# Antibody recognition of a bacterial DUF5615 protein

The target is a bacterial protein containing a DUF5615 domain, and the sequence used may cover only that domain.

Target sequence: MRLLFDQNISHRLVKQIIDLFPEAKQVRELGIENFSDRSIWEFAKEKEYIIVTFDGDFYDFSLVYGHPPKIVWLRCLNQTTKNIEVVLRKYHSKIMDFYLDKDLACLEIIQKF

The binder is an antibody Fv, with heavy (HC) and light (LC) variable domains: VH: EVQLVQSGAEVKKPGESLKISCKGSGYTIIRADHHWVRQAPGQRLEWMGSIFPLVDFEAYNQKFKDRFVFSLDTSVSTAYLQISSLKAEDTAVYYCARGGVYAMDYWGQGTTVTVSS VL: DIQMTQSPSSVSASVGDRVTITCSASQGINKDLNWYQQKPGKAPKLLIYHATSLQSGVPSRFSGSGSGTDFTLTISSLQPEDFATYYCQYYLFSRVTFGGGTKLEIK

Backbone model:
């Protein structure tokens, strides 16, 4: 399972979660931080990534185009790296179930701190 | 059936230019990545760079940023490597390869380039 | 940039032997490692992708293992046609590095 974190999610997070998500990457690590959302979408589709984002634009893409790629949409009010780590650890098994699901295009995770 | 067929061997003098072609078949060219790999005589494989047409992106190994230009002509399903201002150290076999999700899964037969005075 | 170090640089072995070739990355690369076979005068041929996955049409005597920084290609019972040079490769989108190669000679 390959997670791709958009630019608004700190690249430092990837190091914090590598034990649960060993193939996770952030767009800067791939040199694609300046790609449009559409290009990120196409990249994730072709390279078999799940997009992890704060941005509703990727959810909108999933409504129009379906999956692949799958989208994990984080809806967290306090978006510190530590808080996002806590969320991803808390929902690790649900993200795994989502990855294996053949019908769902988007997993919306809503977390208040 | 996926195939990549490269243009024939070249013998050149220093300062000249050449353009190697790599014609792909059995897949949709614009949806695949194309890599260029060099192998000097008796040496290791060396990644030169790649074209990523779906995301309109090209990447060059820092060593090859200056005299080497990649291009893709989708109308003839062909990737190109152009080398200008040839040097004796450019003597090598040049491969094109298709990029899959995880690997370079199909390779051209190679183009031998000899640069000598 | 990530460096890939292969060992040994060459090995001689007999038909039927188990042969092990190693590849080390200068930093963690997860499973973004492939193995290629190259015979003299020929293009490389993909054997193993994503560290452990056998490419279609490759004999099952070839296997790959490892994750992170240390990777191994194993040939369980060496055949005469396995005489070749073997390369590991870090492969992640626009980030590509080959190892130095291991020349396998059959006694």
């Amino acid at each position: 399972m390959r997670l791709l974190f958009d630019q608004n999610i700190s690249h430092r997070l990837v190091k914090q979660i590598i034990d649960l998500f060993p193939e996770a990457k952030q767009v800067r690590e791939l040199g694609i931080e300046n790609f449009s959302d559409r290009s990120i979408w196409e990249f994730a589709k072709e390279k078999e990534y799940i997009i992890v984002t704060f941005d509703g634009d990727f959810y909108d893409f999933s409504l129009v185009y379906g999956h692949p790629p799958k989208i994990v949409w984080l809806r967290c009010l306090n978006q510190t790296t530590k808080n996002i780590e806590v969320v991803l650890r808390k929902y690790h098994s649900k993200i795994m179930d989502f990855y294996l699901d053949k019908d769902l295009a988007c997993l919306e995770i809503i977390q208040k701190f | 059936e996926v195939q990549l067929v490269q243009s024939g061997a070249e013998v050149k003098k220093p300062g000249e230019s050449l353009k190697i072609s790599c014609k792909g078949s059995g897949y949709t060219i614009i949806r695949a990545d194309h890599h260029w790999v060099r192998q000097a005589p008796g040496q290791r494989l060396e990644w030169m760079g790649s074209i990523f047409p779906l995301v309109d992106f090209e990447a060059y190994n820092q060593k090859f940023k200056d005299r080497f230009v990649f291009s893709l002509d989708t109308s003839v399903s062909t990737a190109y490597l152009q080398i200008s201002s040839l040097k004796a150290e450019d003597t090598a076999v040049y491969y094109c390869a298709r990029g899959g999700v995880y690997a370079m899964d199909y390779w051209g037969q190679g183009t031998t380039v000899t640069v000598s005075s | 940039d990530i460096q890939m170090t292969q060992s040994p640089s060459s090995v001689s072995a007999s038909v039927g032997d188990r042969v092990t070739i190693t590849c080390s990355a200068s930093q963690g690369i997860n499973k973004d490692l492939n193995w290629y076979q190259q015979k003299p005068g020929k293009a490389p041929k993909l054997l193993i992708y994503h560290a452990t996955s056998l490419q279609s049409g490759v004999p099952s005597r070839f296997s790959g293992s490892g994750s992170g920084t240390d990777f191994t290609l194993t040939i369980s019972s060496l055949q005469p046609e396995d005489f070749a040079t073997y390369y590991c490769q870090y492969y992640l989108f626009s980030r590509v590095t080959f190892g130095g190669g291991t020349k396998l000679e059959i006694k």

The site combines a hydrophobic patch (L30, I32, F35, F43) with charged residues, including R2, E23, E29, E42, E46, K47 and E48. Binder residues carry HC or LC, target residues have no prefix, and numbering is sequential along each chain rather than following an antibody scheme. All structures and binding effects here are computed, not measured.

## HC L54E, HC Y102D and LC F93W

HC L54 packs against E46, HC Y102 touches R2 and hydrogen-bonds to E48, and LC F93 rests on I32 and F43. This mutant is predicted to bind far more weakly than the starting design. No reliable pose emerges, but the new carboxylates may repel E46 and E48.

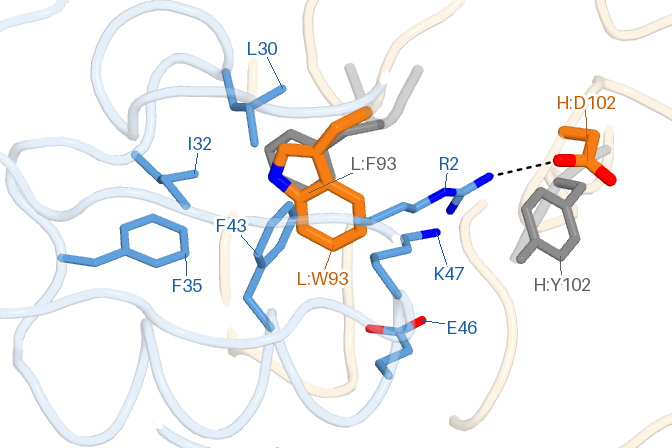
LC F93W and HC Y102D near R2, I32 and F43, with old side chains gray, new ones orange and target residues blue. The close-ups each come from a single predicted structure, whose polar contacts are dashed; the text follows the consensus of the predictions, so the two can differ.

## HC V55I, LC N30W and LC H50R

HC V55 contacts F35, S39 and F43, while LC N30 hydrogen-bonds to the P22 backbone and LC H50 to E23. The model suggests that these mutations greatly diminish binding. Placement becomes uncertain, possibly because the bulkier LC residues disrupt those hydrogen bonds.

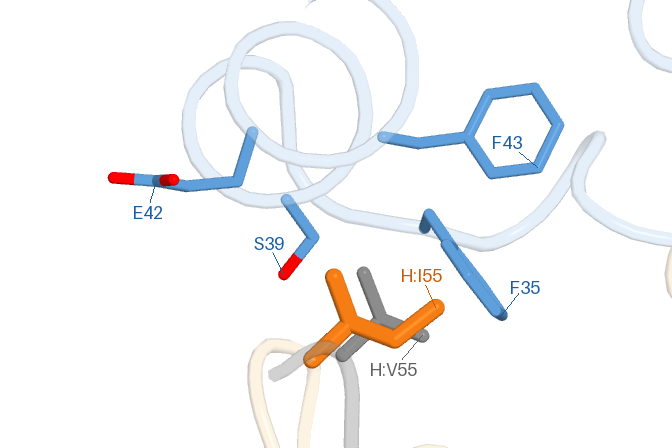
HC V55I with F35, S39 and F43.

## HC F57W and HC V101I

HC F57 lies against F35, and HC V101 against K47 and E48. The predicted binding call is much weakened. Both mutations add hydrophobic bulk, so crowding is plausible, though there is no dependable structure to confirm it.

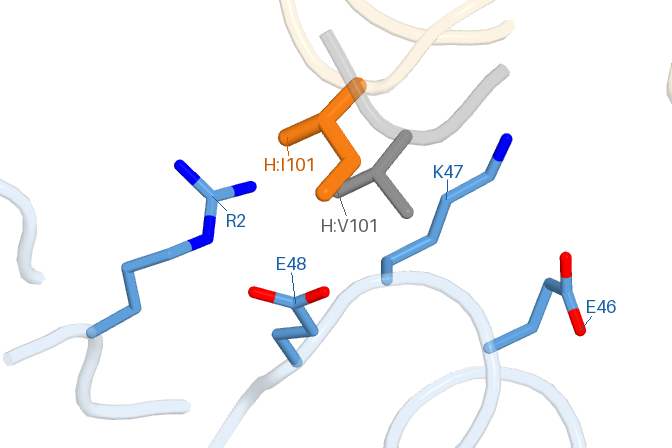
HC V101I with K47 and E48.

## HC D33S and LC D32L

HC D33 forms a salt bridge with K47, whereas LC D32 sits near the like-charged E23. When these mutations are modeled, the complex is severely destabilized. Its geometry is unclear, but losing the salt bridge may outweigh any relief of repulsion.

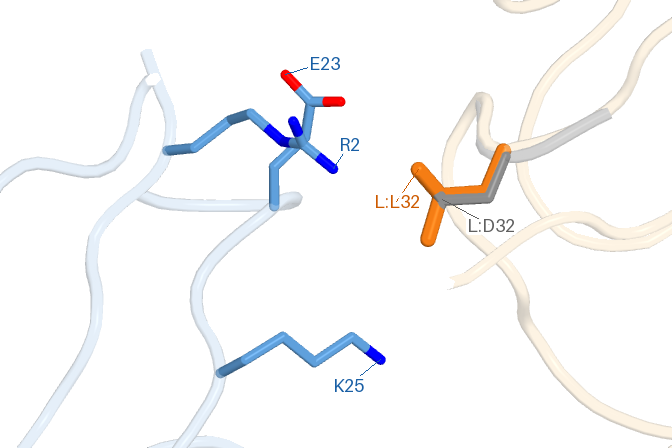
LC D32L, laid onto the earlier pose, with R2, E23 and K25.

## HC V101G, HC Y102D and LC R95Y

The HC pair contacts R2, K47 and E48, while LC R95 hydrogen-bonds to the E29 backbone and packs against L30. Predicted binding is far weaker. No convincing pose remains; glycine probably sacrifices packing and loosens the CDR-H3 loop.

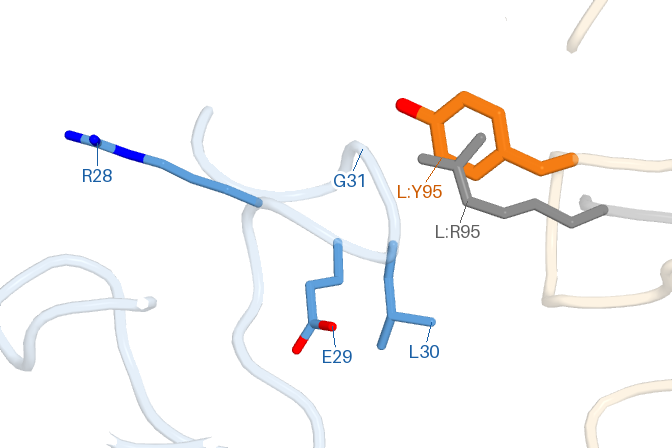
LC R95Y with E29 and L30.

## HC L54K and HC V101L

HC L54 leans on E46, and HC V101 on K47 and E48. According to the model, binding likely falls sharply. Lysine could complement E46, yet the Fv finds no settled position, perhaps because leucine fits poorly where the compact valine sat.

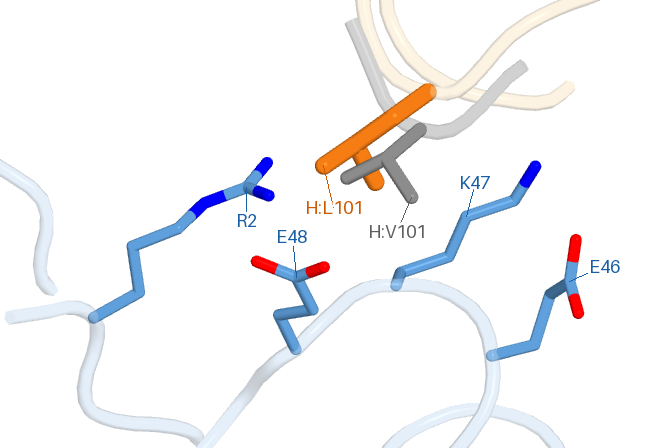
HC V101L with E46, K47 and E48.

## HC Y102R, LC N30G and LC R95Q

HC Y102 engages R2 and E48, LC N30 meets P22 and E23, and LC R95 meets E29 and L30. The computed call is about unchanged, and the starting design is retained.

HC R102 forms a salt bridge with E23 but packs against the like-charged R2, which now pairs with LC D32. LC G30 makes no lasting contact, and LC Q95 keeps the E29 backbone bond. Gains and losses appear to cancel.

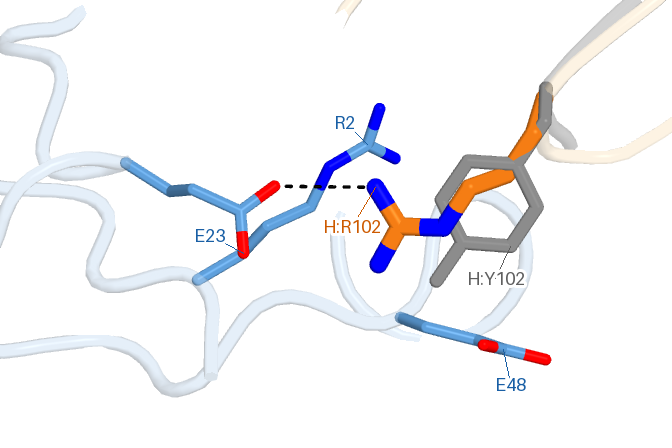
HC Y102R with R2, E23 and E48.

## HC F57W, HC Y102K and LC H50R

The original residues contact F35, R2 with E48, and E23, respectively. The modeled complex is strongly destabilized. No trustworthy pose results; two added positive charges near R2 may be too many.

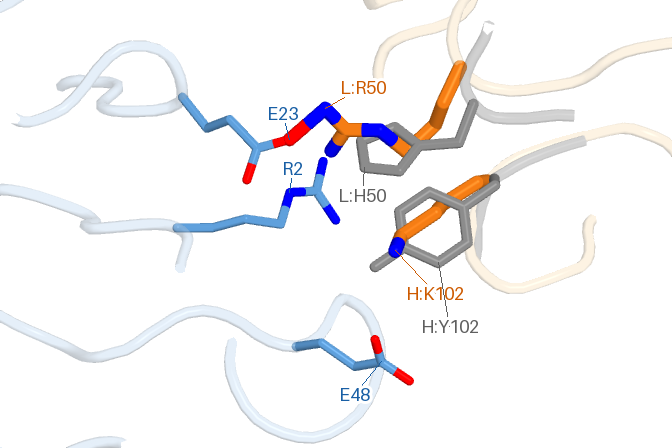
LC H50R and HC Y102K with R2, E23 and E48.

## LC F93G and LC R95Y

In CDR-L3, LC F93 covers I32 and F43, and LC R95 reaches E29 and L30. This mutant is expected to bind far more weakly. Its arrangement is unresolved, but removing the ring probably leaves the hydrophobic patch partly uncovered.

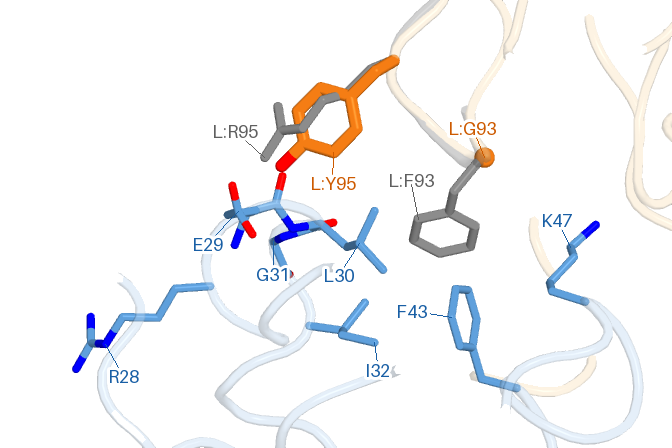
LC R95Y and LC F93G, laid onto the earlier pose, with E29, L30, I32 and F43.

## LC D32F and LC R95A

LC D32 neighbors E23, and LC R95 binds the E29 backbone. The model indicates that these mutations greatly reduce binding. The pose is unreliable, but alanine cannot supply the side-chain hydrogen bond, and phenylalanine may suit its charged surroundings poorly.

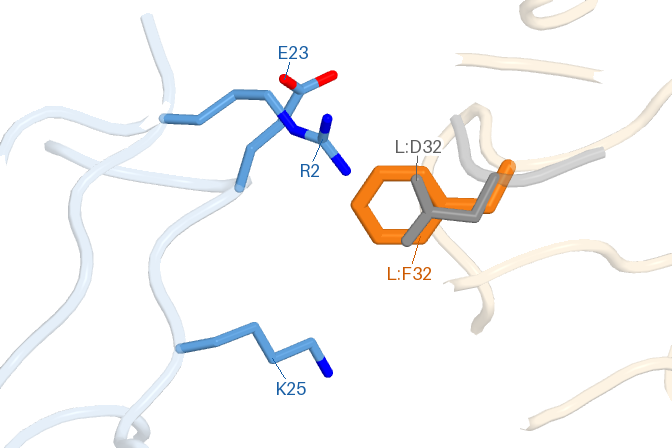
LC D32F with R2, E23 and K25.

## HC T28N and LC R95Q

HC T28 has no persistent target contact, while LC R95 touches E29 and L30. The predicted call is improved, making this mutant the best design so far, and both mutations carry forward.

HC N28 also stays clear of the target. LC Q95 preserves the backbone bond without packing on L30, and HC L54 gains contact with E42. A neutral donor evidently can serve, but the contacts do not clearly explain the gain or assign it to either mutation.

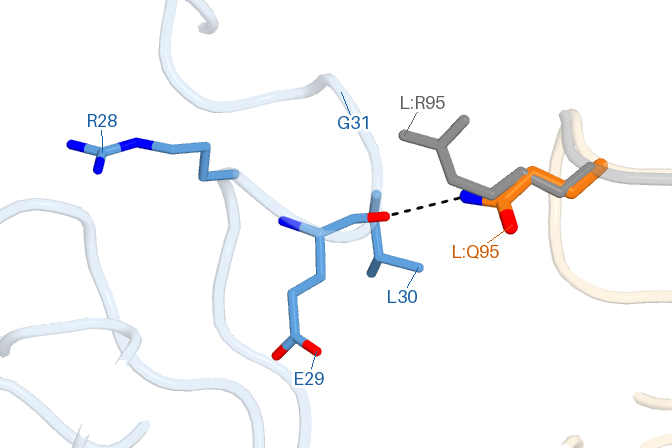
LC R95Q with E29 and L30.

## LC H50N and LC F93V

LC H50 hydrogen-bonds to E23, and LC F93 packs against I32 and F43. In the model, the complex is greatly destabilized relative to the best design so far. No clear pose forms; the shorter side chains may fail to reach their partners.

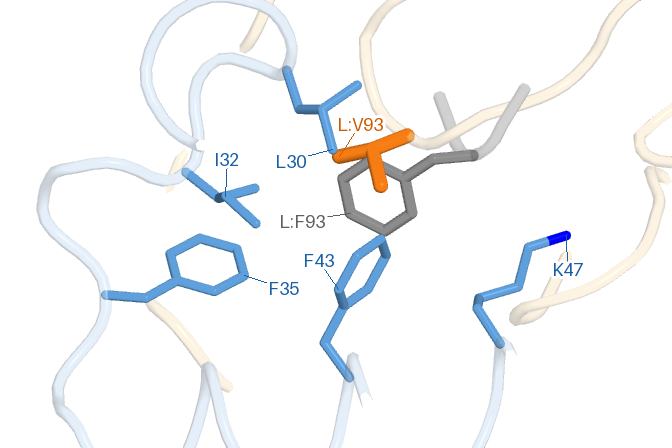
LC F93V with I32 and F43.

## HC R31H, HC V55Y and HC F57W

HC R31 now forms salt bridges with E42 and E46 but lies near the positive K45. HC V55 contacts F35, S39 and F43, and HC F57 contacts F35. This mutant is predicted to bind more strongly than the best design so far and replaces it, with all three mutations kept.

HC H31 only grazes E46. HC Y55 packs against F35, E42 and F43, HC W57 stays on F35, and LC F93 gains K47. Broader aromatic packing, perhaps with less repulsion from K45, seems to outweigh the lost salt bridges.

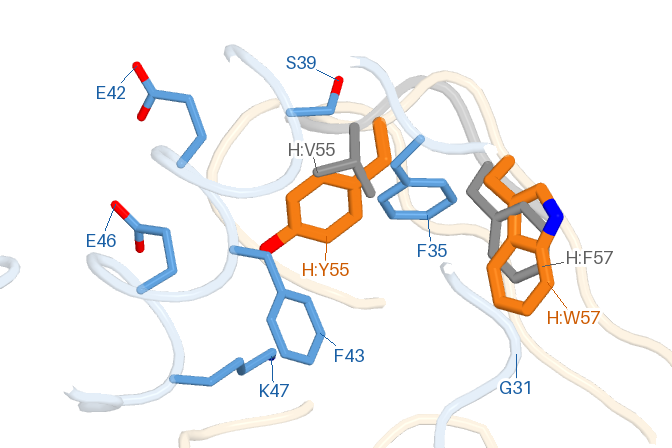
HC V55Y and HC F57W with F35, E42 and F43.

## HC H31R and HC Y55V

These reversions replace HC H31, which skims E46, and HC Y55, which spans F35, E42 and F43. The model suggests that they greatly diminish binding.

HC R31 regains its salt bridges and its proximity to K45, while HC V55 reaches only F35 and S39. Packing of LC N30 on P22 and LC F93 on K47 disappears. The tryptophan alone apparently cannot sustain the gain.

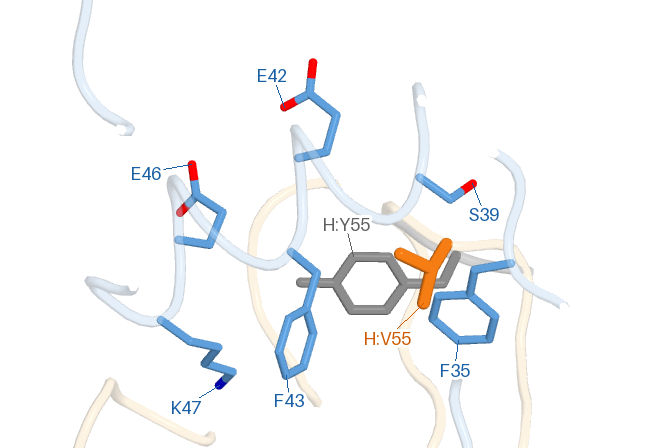
HC Y55V with F35, S39, E42 and F43.

## HC Y55V and HC W57F

Both original rings touch F35, and HC Y55 also meets E42 and F43. The computed call is weakened relative to the best design so far.

HC V55 keeps F35 and F43 but loses E42, HC F57 remains on F35, and LC F93 again loses K47. Both reversion mutants lack the tyrosine, suggesting that it matters, although neither isolates it.

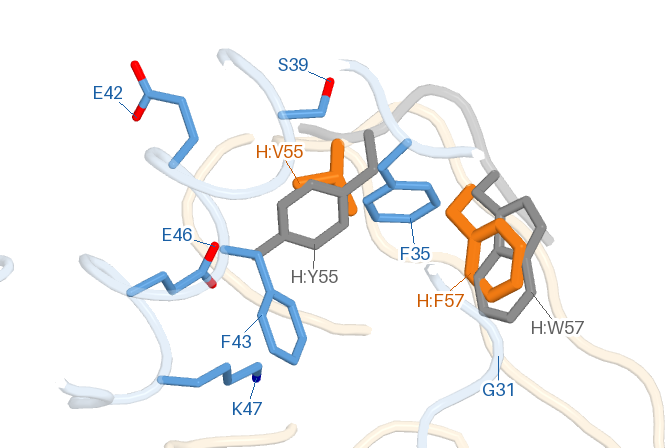
HC Y55V and HC W57F with F35, E42 and F43.

## HC Y55G, LC S94F and LC Q95H

HC Y55 covers F35, E42 and F43, LC S94 brushes L30, and LC Q95 bonds to the E29 backbone. When modeled, the complex is severely destabilized. No credible pose survives; glycine probably leaves a gap over the aromatic patch.

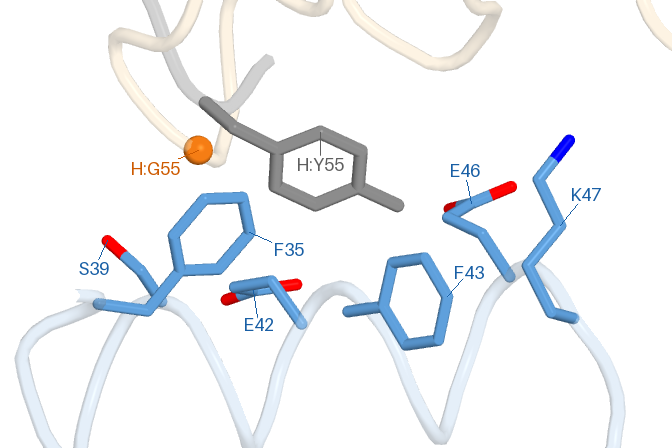
HC Y55G with F35, E42 and F43.

## HC D33K, HC V101E and LC Q95K

HC D33 pairs with K47, HC V101 packs against K47 and E48, and LC Q95 binds the E29 backbone. Predicted binding is far weaker than for the best design so far. Placement is doubtful, but lysine would face K47 and glutamate E48, inviting repulsion.

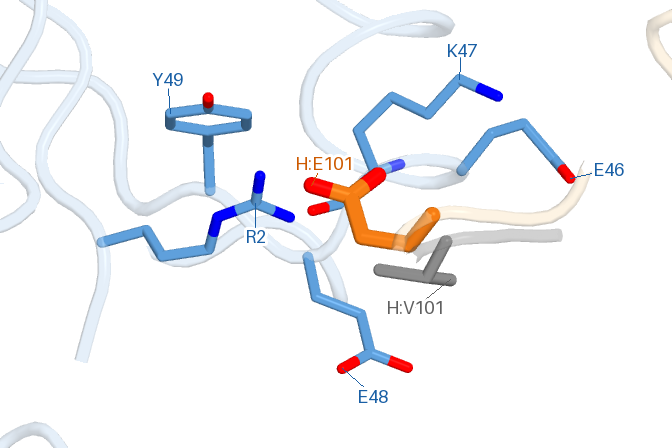
HC V101E, laid onto the earlier pose, with K47 and E48.

## HC D33K and HC Y102D

HC D33 holds K47, and HC Y102 rests against R2. From the model, binding likely drops steeply. The pose is again uncertain; any attraction between aspartate and R2 probably cannot repay the lost ring and the like charge facing K47.

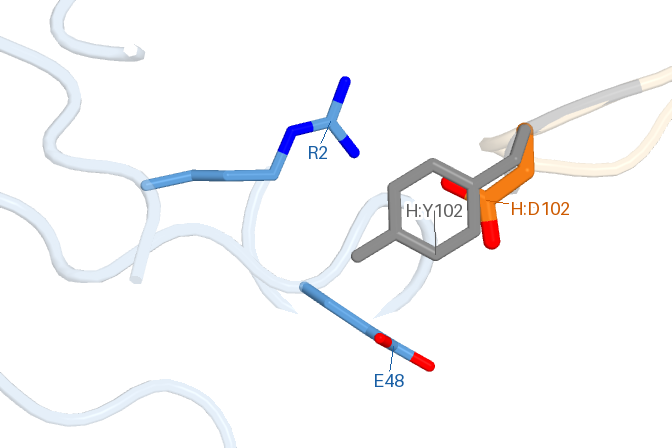
HC Y102D, laid onto the earlier pose, with R2 and E48.

## The resulting design

The best design overall carries HC T28N, HC R31H, HC V55Y, HC F57W and LC R95Q. It is predicted to bind far better than the starting Fv, with moderate confidence in its interface.

Final sequence: VH: EVQLVQSGAEVKKPGESLKISCKGSGYNIIHADHHWVRQAPGQRLEWMGSIFPLYDWEAYNQKFKDRFVFSLDTSVSTAYLQISSLKAEDTAVYYCARGGVYAMDYWGQGTTVTVSS VL: DIQMTQSPSSVSASVGDRVTITCSASQGINKDLNWYQQKPGKAPKLLIYHATSLQSGVPSRFSGSGSGTDFTLTISSLQPEDFATYYCQYYLFSQVTFGGGTKLEIK

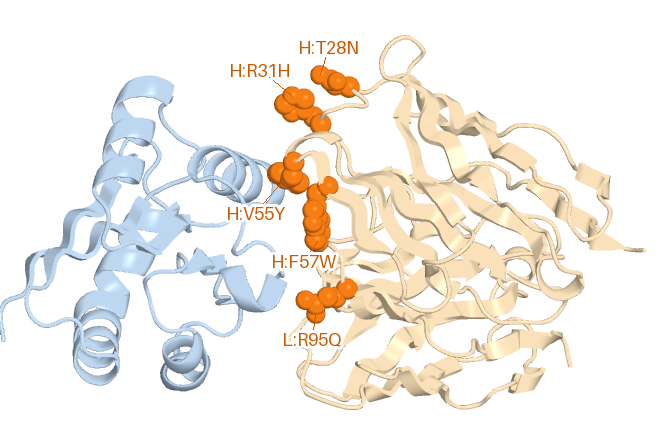
The final complex, target pale blue and binder pale orange, with side chains that differ from the start as orange spheres.

## What this target wants

The predictions favor aromatic coverage of the hydrophobic patch: HC Y55 and HC W57 on F35, with the tyrosine extending to E42 and F43, and LC F93 on I32, F43 and K47. Aliphatic HC L54, HC V101 and LC L92 pack against E42/E46, K47/E48 and K25/L30, respectively, while HC Y102 covers R2.

They also favor an acid at HC D33 for K47, and neutral hydrogen-bonding residues at LC N30, LC H50 and LC Q95 for the P22 backbone, E23 and the E29 backbone. The salt bridges of HC R31 appear dispensable.

The predictions argue against shrinking HC Y55 or LC F93, replacing HC D33 or HC V101, putting aspartate at HC 102, or making LC 32 hydrophobic. Because every mutant combines mutations, these preferences remain inferences about individual positions.